The target was glutathione synthase from Chryseobacterium, represented by a sequence that may be only one domain of the protein. The site was a largely acidic surface formed by strands, with adjoining helical and loop segments, and the binder was a nanobody of 115 residues.

Target sequence: MAQVNFNEDDFIRTEDGNYEIEYTINEIGLGSNLIVERKQADGNYEVVTAEITRKDDSVFIVWSEPFNGRLIFEK

Starting nanobody: QLQLVESGGGLVQAGGSMRLSCAASRNTDFRYSGWHRQAPGKQRELVAKIVLSSTYYADSVKGRFTISRDNTKNTVYLQMNSLKVEDTAVYYCAARALGDPDMYWGQGTQVTVSS

This is the structural model for those sequences.
């Protein structure tokens, strides 16, 4: 399993008021078995049930607010 | 050990224009490039950012400010038009490379808008 970190600044607000992060195949390959985790104040991570959508060569992680976390995936 | 060097700040009259520059110390692919500002007694706030190919602007600067990136110069710009006194702040450049967990910040450049 591989991982990439993201910060709340990586989110872009959507027209419907949610927030999304885009990942491309250059960053995660085809990226399967995706797990999204939020970083807690104590430095531990918790799994969150973020919406994941795919469009063209990109994966989008959608949540109601920006957060610091990581994406876990299979290369 | 990415270093960001800001330039272009100074004194400008209200209604005027100014362009800030932020040069990166090495050639790398960036996931994030952004400008933040902090006015006296206020919290630092996002002004504009580029994440991959998408841009975002704070509502207070939409239509007046433009962020852009020149990858051949490893430089991010903030073009500021129709400046107002409330735009007075220290402006900070921020960037994060692909795959790097750390956000890097410039030293800040003062922008002062006089009426």
């Amino acid at each position: 399993m591989a991982q990439v970190n993201f910060n709340e600044d990586d989110f872009i607000r959507t027209e419907d008021g949610n927030y999304e992060i885009e990942y491309t195949i250059n960053e995660i390959g085809l990226g399967s078995n995706l797990i999204v985790e939020r970083k807690q104040a104590d430095g531990n991570y918790e799994v969150v049930t973020a919406e994941i959508t795919r469009k063209d060569d990109s994966v989008f992680i959608v949540w109601s607010e920006p957060f610091n976390g990581r994406l876990i995936f299979e290369k | 050990q990415l270093q960001l060097v800001e330039s272009g700040g100074g004194l400008v009259q209200a209604g005027g224009s100014m362009r800030l520059s932020c040069a990166a110390s090495r050639n790398t692919d960036f996931r994030y490039s952004g400008w933040h500002r902090q006015a006296p007694g206020k919290q630092r706030e996002l002004v504009a950012k580029i994440v991959l190919s998408s841009t975002y602007y704070a509502d207070s600067v939409k239509g007046r400010f433009t962020i852009s990136r020149d990858n051949t110069k490893n430089t991010v710009y903030l073009q500021m038009n129709s400046l107002k006194v409330e735009d007075t702040a220290v402006y900070y450049c921020a960037a994060r490379a692909l795959g790097d967990p750390d956000m890097y910040w410039g030293q800040g450049t003062q922008v002062t808008v006089s009426s």

All structures were predicted, and every binding outcome was computed from them rather than measured. Residues are numbered sequentially along each chain, without an antibody numbering scheme.

In the starting model, Arg31 of the binder's CDR1 formed salt bridges with target Asp10 and Glu27, while its neighbor Tyr32 rested on target Asp9. CDR2 lay across target Ile12 and Glu22, and Arg96 of CDR3 also paired with target Asp10.

The first mutant carried L98G/P101F and was predicted to bind more weakly than the starting design. In CDR3, Leu98 had rested against target Glu27 and Pro101 had grazed target Asn5. The mutant could not be placed reliably on the target, so the loss of leucine could not be separated from the addition of a bulky ring.

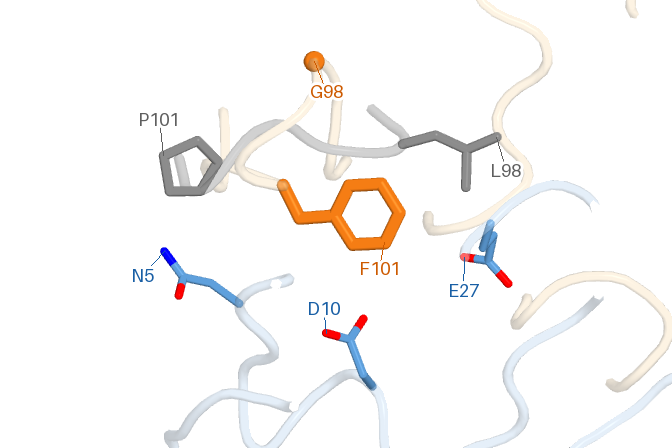
L98G/P101F is overlaid on the earlier pose near target Asn5, Asp10 and Glu27, with old side chains in gray, new ones in orange and target residues in blue. Dashes in these pictures mark polar contacts in a single prediction; the text follows the consensus of the predictions, so the two can differ.

Next came V51A/L52T, and the result was a looser predicted binder than the running best. Binder Val51 had nestled against target Asp10 and Ile12, and binder Leu52 against target Glu22. No dependable pose emerged, but both replacements were smaller and may have left too little nonpolar surface to cover this patch.

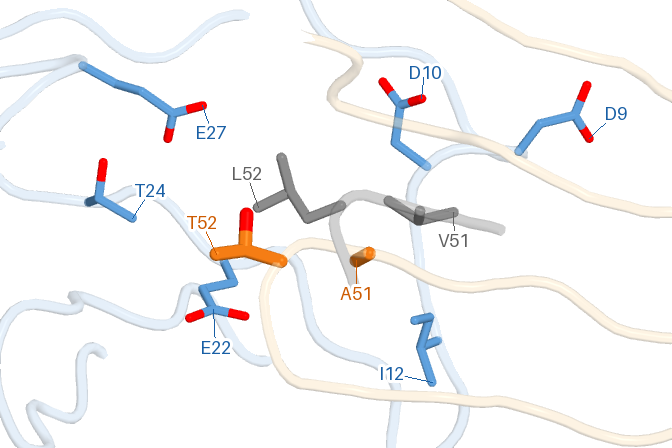
V51A/L52T is shown with target Asp10, Ile12, Glu22 and nearby residues.

Applied to the starting design, Y32F/L52D was predicted to be detrimental to binding. It removed the hydroxyl from the binder ring beside target Asp9 and put a carboxylate where leucine had met target Glu22. Repulsion between the acids was a plausible cause, although the binding geometry was uncertain and neither mutation was tested alone.

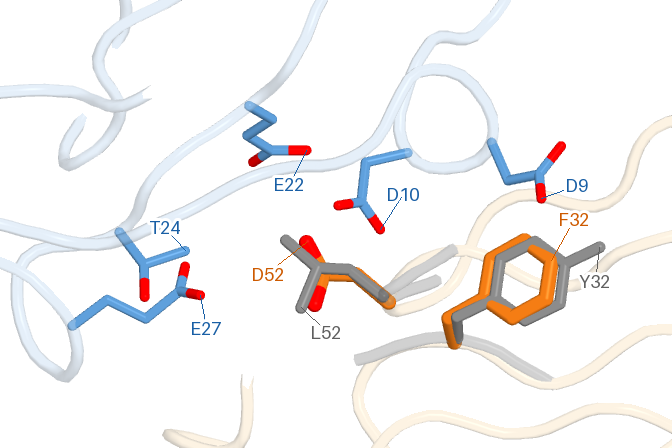
Y32F/L52D is overlaid on the earlier pose, with target residues including Asp9 and Glu22.

Taken as a pair, Y56Q/G99D appeared to favor binding in the prediction. Binder Tyr56 had only brushed target Ile12 and Arg13, whereas Gln56 settled against both and hydrogen-bonded to the Arg13 backbone. Binder Asp99 made no consistent contact. The contacts suggested that a flexible amide suited this strand better than a rigid ring, though they did not exclude a role for Asp99. Both mutations were carried forward.

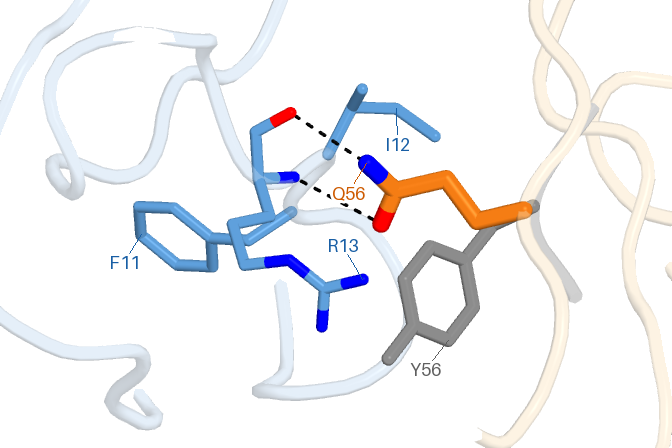
Y56Q is shown beside target Phe11, Ile12 and Arg13.

The K49I mutant was computed to bind more weakly than the new running best. Binder Lys49 had donated hydrogen bonds to the backbone of target Asp9 and Phe11, which an isoleucine side chain cannot do. Ile49 leaned on target Ile12 instead, and binder Ser53 gained hydrogen bonds to target Glu22, but these apparently did not compensate.

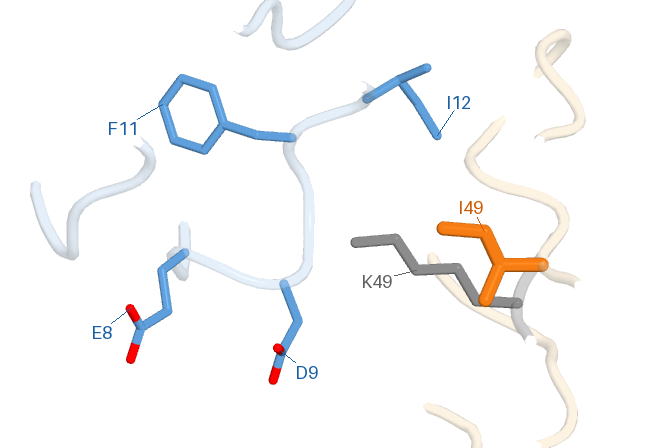
K49I is shown with target Glu8, Asp9, Phe11 and Ile12.

When R96E was evaluated, the result was a far looser predicted binder. Binder Arg96 had formed a salt bridge with target Asp10, and the mutant found no convincing position on the target. Reversing the charge probably turned an attraction into a repulsion.

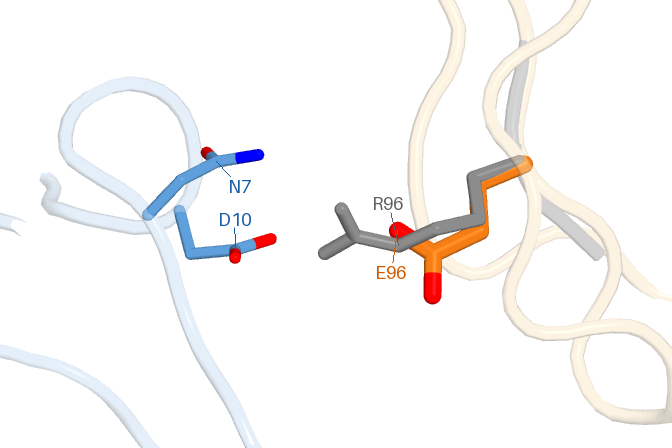
R96E is overlaid on the earlier pose near target Asn7 and Asp10.

Introduced into the running best, Q56Y/P101S was predicted to be strongly detrimental. It removed the glutamine that bonded to the backbone of target Arg13, along with a CDR3 proline that had no lasting contact but may have stiffened the loop. Either loss could have mattered, and the modelled complex was too uncertain to distinguish them.

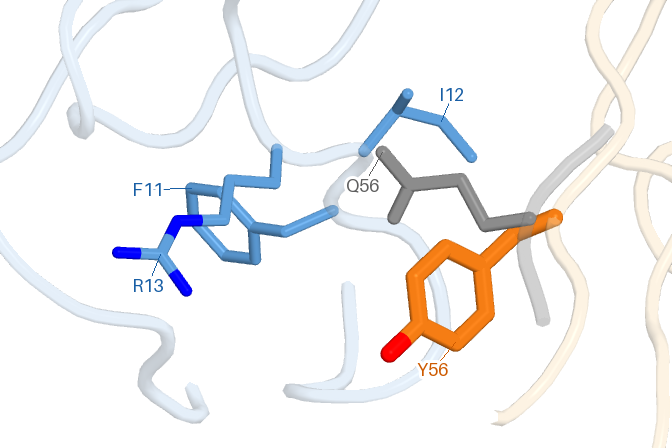
Q56Y is shown beside target Phe11, Ile12 and Arg13.

On its own, S53R appeared to favor modelled binding. Binder Ser53 had made no persistent contact, but arginine reached target Glu22 and Asp57 to form salt bridges and hydrogen-bonded to target Ser58. A long, positive side chain suited this acidic cluster, apparently enough to offset two losses: the bridge from binder Arg31 to target Asp10, and the packing of binder Leu98 against target Glu27. S53R was retained.

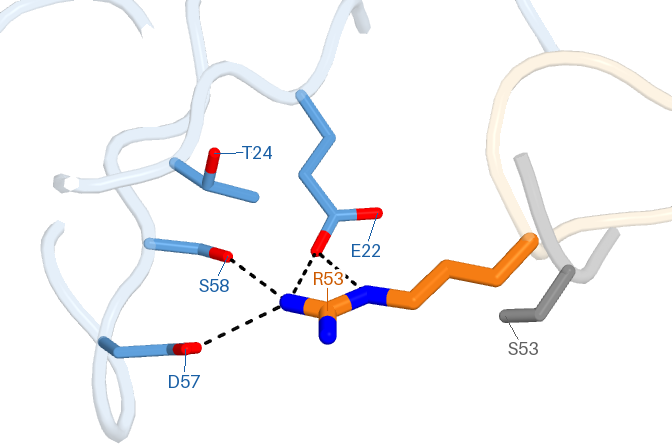
S53R is shown with target Glu22, Thr24, Asp57 and Ser58.

The V51E/L52D mutant was predicted to bind far more weakly than the running best. Two nonpolar binder residues that had covered target Asp10, Ile12 and Glu22 became acids. No reliable pose was obtained, but burying carboxylates beside other carboxylates would be expected to incur both desolvation and repulsion.

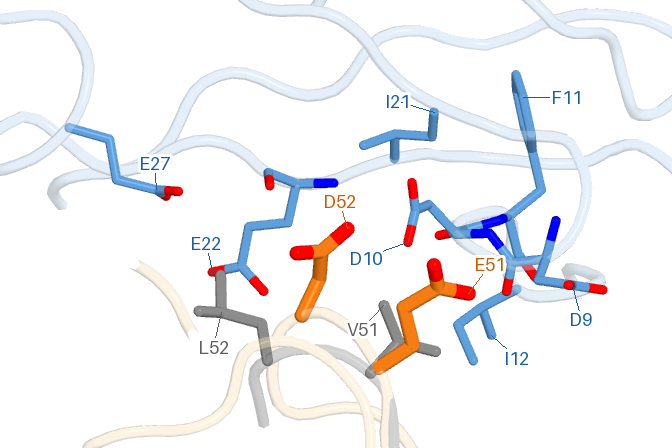
V51E/L52D is overlaid on the earlier pose, with target residues including Asp10, Ile12 and Glu22.

With T55R/L98Y, the resulting binder was predicted to be about as tight as the running best. Binder Tyr98 lay against target Glu27, which leucine had by then only skimmed. Binder Arg55 found no regular partner, whereas threonine had lightly touched target Ile12. Extra packing and positive charge thus brought no evident net benefit, and neither mutation was kept.

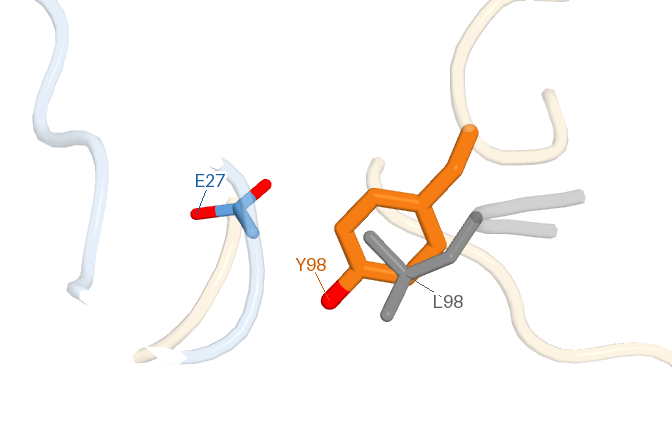
L98Y is shown beside target Glu27.

Applied to the running best, S33M/L98G was predicted to be beneficial. Binder position 33 had no stable target contact before or after. Binder Gly98 grazed target Asn5 in place of leucine's slight contact with target Glu27, and the neighboring Asp99 now hydrogen-bonded to both the side chain and backbone of Asn5. Glycine may have let CDR3 rearrange, although an indirect effect of Met33 was also possible. L98G had fared differently alongside P101F, in a binder that still lacked Asp99. This time both mutations were carried forward.

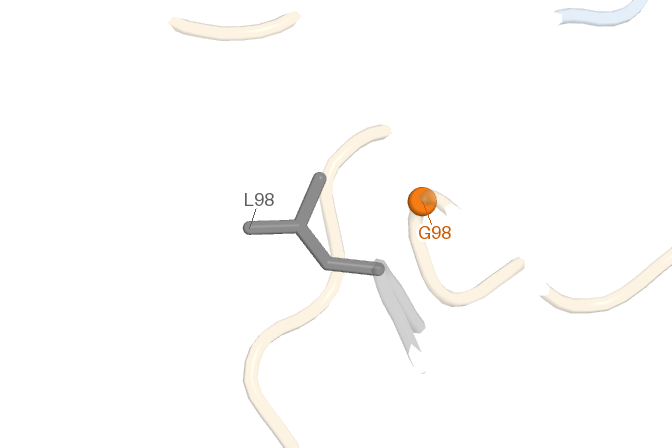
L98G is shown with the old binder overlaid on the new pose and no target residue close enough to be drawn.

Taken alone, R53E appeared to disfavor binding in the calculation. Binder Glu53 kept none of arginine's contacts with target Glu22, Asp57 and Ser58, and the bonds from binder Asp99 to target Asn5 also disappeared. Together with the earlier serine, this suggested that the position benefited from both reach and positive charge.

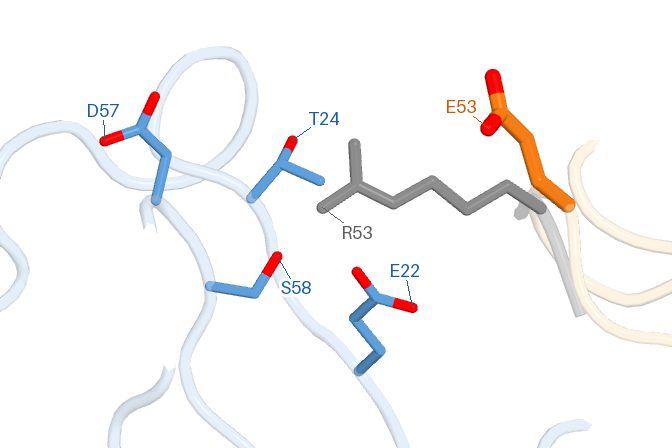
R53E is shown with target Glu22, Thr24, Asp57 and Ser58.

The L52I mutant was computed to bind more weakly than the running best. Isoleucine still contacted target Glu22, and binder Lys49 and Gln56 gained packing against target Ile12. However, binder Arg53 no longer packed against Glu22, and binder Asp99 lost its bonds to target Asn5. Moving the side-chain branch nearer the backbone may have shifted how the loops sat.

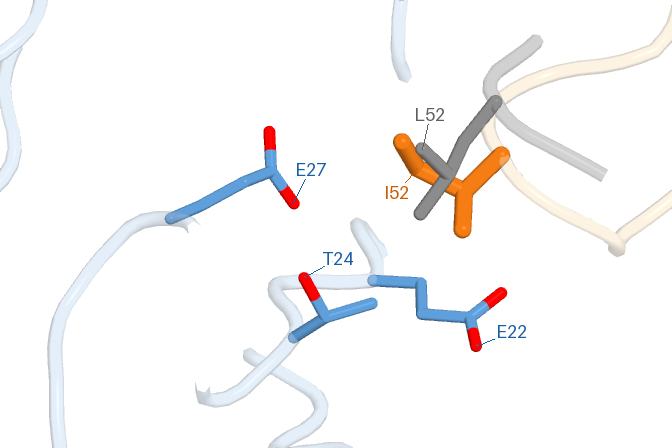
L52I is shown with target Glu22, Thr24 and Glu27.

Evaluation of K49H/V51K gave a far looser predicted binder, with no well-defined pose. Histidine probably lacked the reach of binder Lys49 toward the backbone of target Asp9 and Phe11, while the new lysine put a long, charged chain where valine had fitted against target Asp10 and Ile12. The share of each mutation remained unknown.

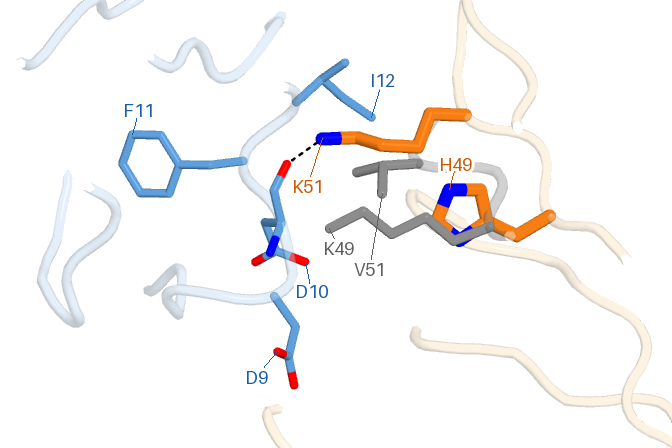
K49H/V51K is shown with target Asp9, Asp10, Phe11 and Ile12.

In the same background, L52F/R96Y was predicted to be detrimental to binding. Binder Phe52 kept the contact with target Glu22 and extended to Thr24. Binder Tyr96 lay against target Asn7 and Asp9 and hydrogen-bonded to the latter. These additions apparently did not repay the loss of arginine's salt bridge to target Asp10 and of the bonds between binder Asp99 and target Asn5.

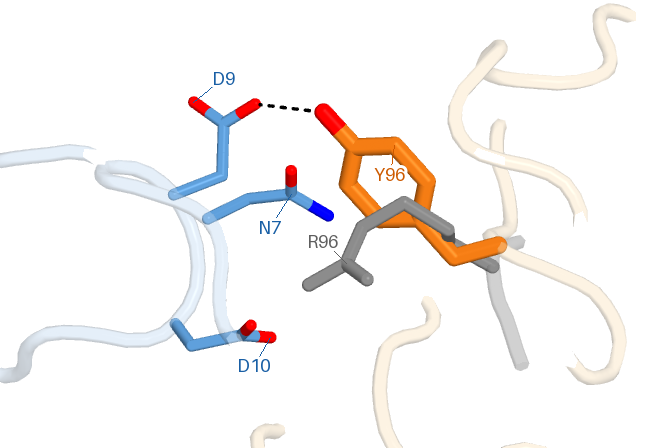
R96Y is shown with target Asn7, Asp9 and Asp10.

By itself, R31M appeared to disfavor predicted binding strongly. Binder Arg31 had bonded to the backbone of target Glu22, lain against Tyr23 and formed a salt bridge with Glu27. Methionine made only glancing contact with target Asp10, Ile21 and Glu22. Binder Arg53 also lost its packing against Glu22, and binder Asp99 its bond to the side chain of target Asn5. A long side chain without the charged, hydrogen-bonding guanidinium group seemed insufficient here.

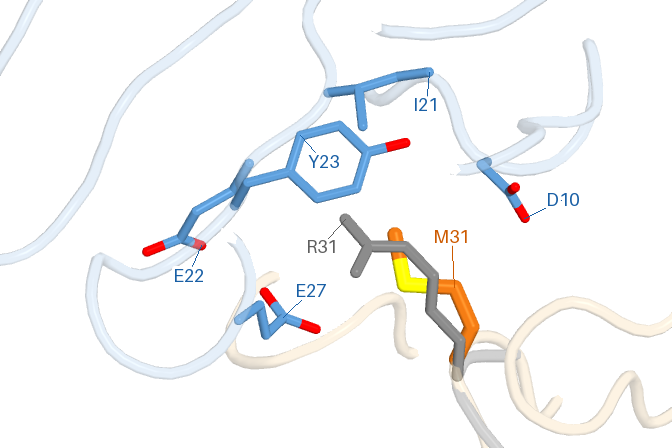
R31M is shown with target Asp10, Ile21, Glu22, Tyr23 and Glu27.

The V51Y mutant was predicted to bind far more weakly than the running best. Tyrosine kept valine's contacts with target Asp10 and Ile12, added Ile21 and Glu22, and bonded to the Glu22 backbone. Binder Lys49 and Arg96 gained packing against target Ile12 and Phe6, respectively. Against this, binder Arg53 lost its packing against Glu22, and binder Asp99 its bonds to target Asn5. The large ring may have displaced the loops, but the contacts did not readily explain so large a decline.

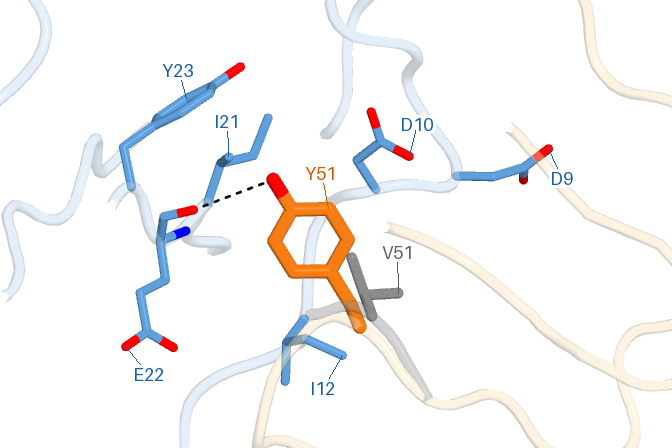
V51Y is shown with target Asp10, Ile12, Ile21, Glu22 and their neighbors.

The best design overall was therefore S33M/S53R/Y56Q/L98G/G99D. It was predicted to bind far better than the starting nanobody, with moderate confidence in the modelled interface.

Final nanobody: QLQLVESGGGLVQAGGSMRLSCAASRNTDFRYMGWHRQAPGKQRELVAKIVLRSTQYADSVKGRFTISRDNTKNTVYLQMNSLKVEDTAVYYCAARAGDDPDMYWGQGTQVTVSS

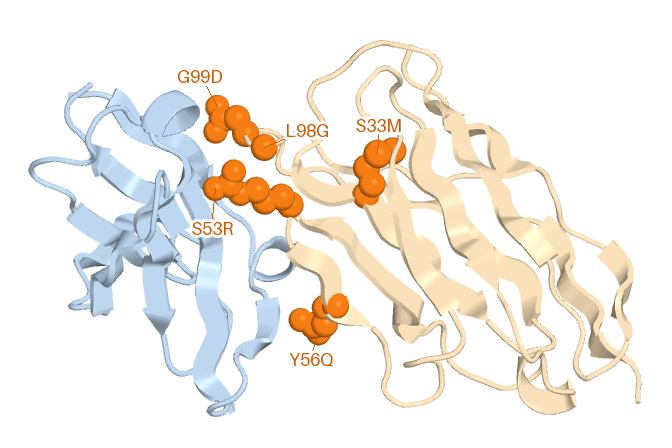
The final complex is shown with the target in pale blue, the binder in pale orange and side chains that differ from the start as orange spheres.

The predictions favored a binder that met this acidic site with well-placed positive side chains: Arg31 for target Glu27 and the Glu22 backbone, Arg53 for target Glu22 and Asp57, Arg96 for target Asp10, and Lys49 for the backbone of target Asp9 and Phe11. Between these, they favored nonpolar residues of particular shape, a compact Val51 over target Asp10 and Ile12 and Leu52 against target Glu22. Binder Tyr32 and Met103 added packing on target Asp9, as did binder Ser54 on target Ile12.

The favored design also offered hydrogen bonds from Gln56 to the backbone of target Arg13, and from Asp99, beside a flexible Gly98, to target Asn5, although these mutations and S33M were only tested in pairs. The predictions argued against acids at binder positions 51 to 53 and 96, against replacing the basic residues that held the target, and against enlarging Val51 or reshaping Leu52, even when doing so added contacts.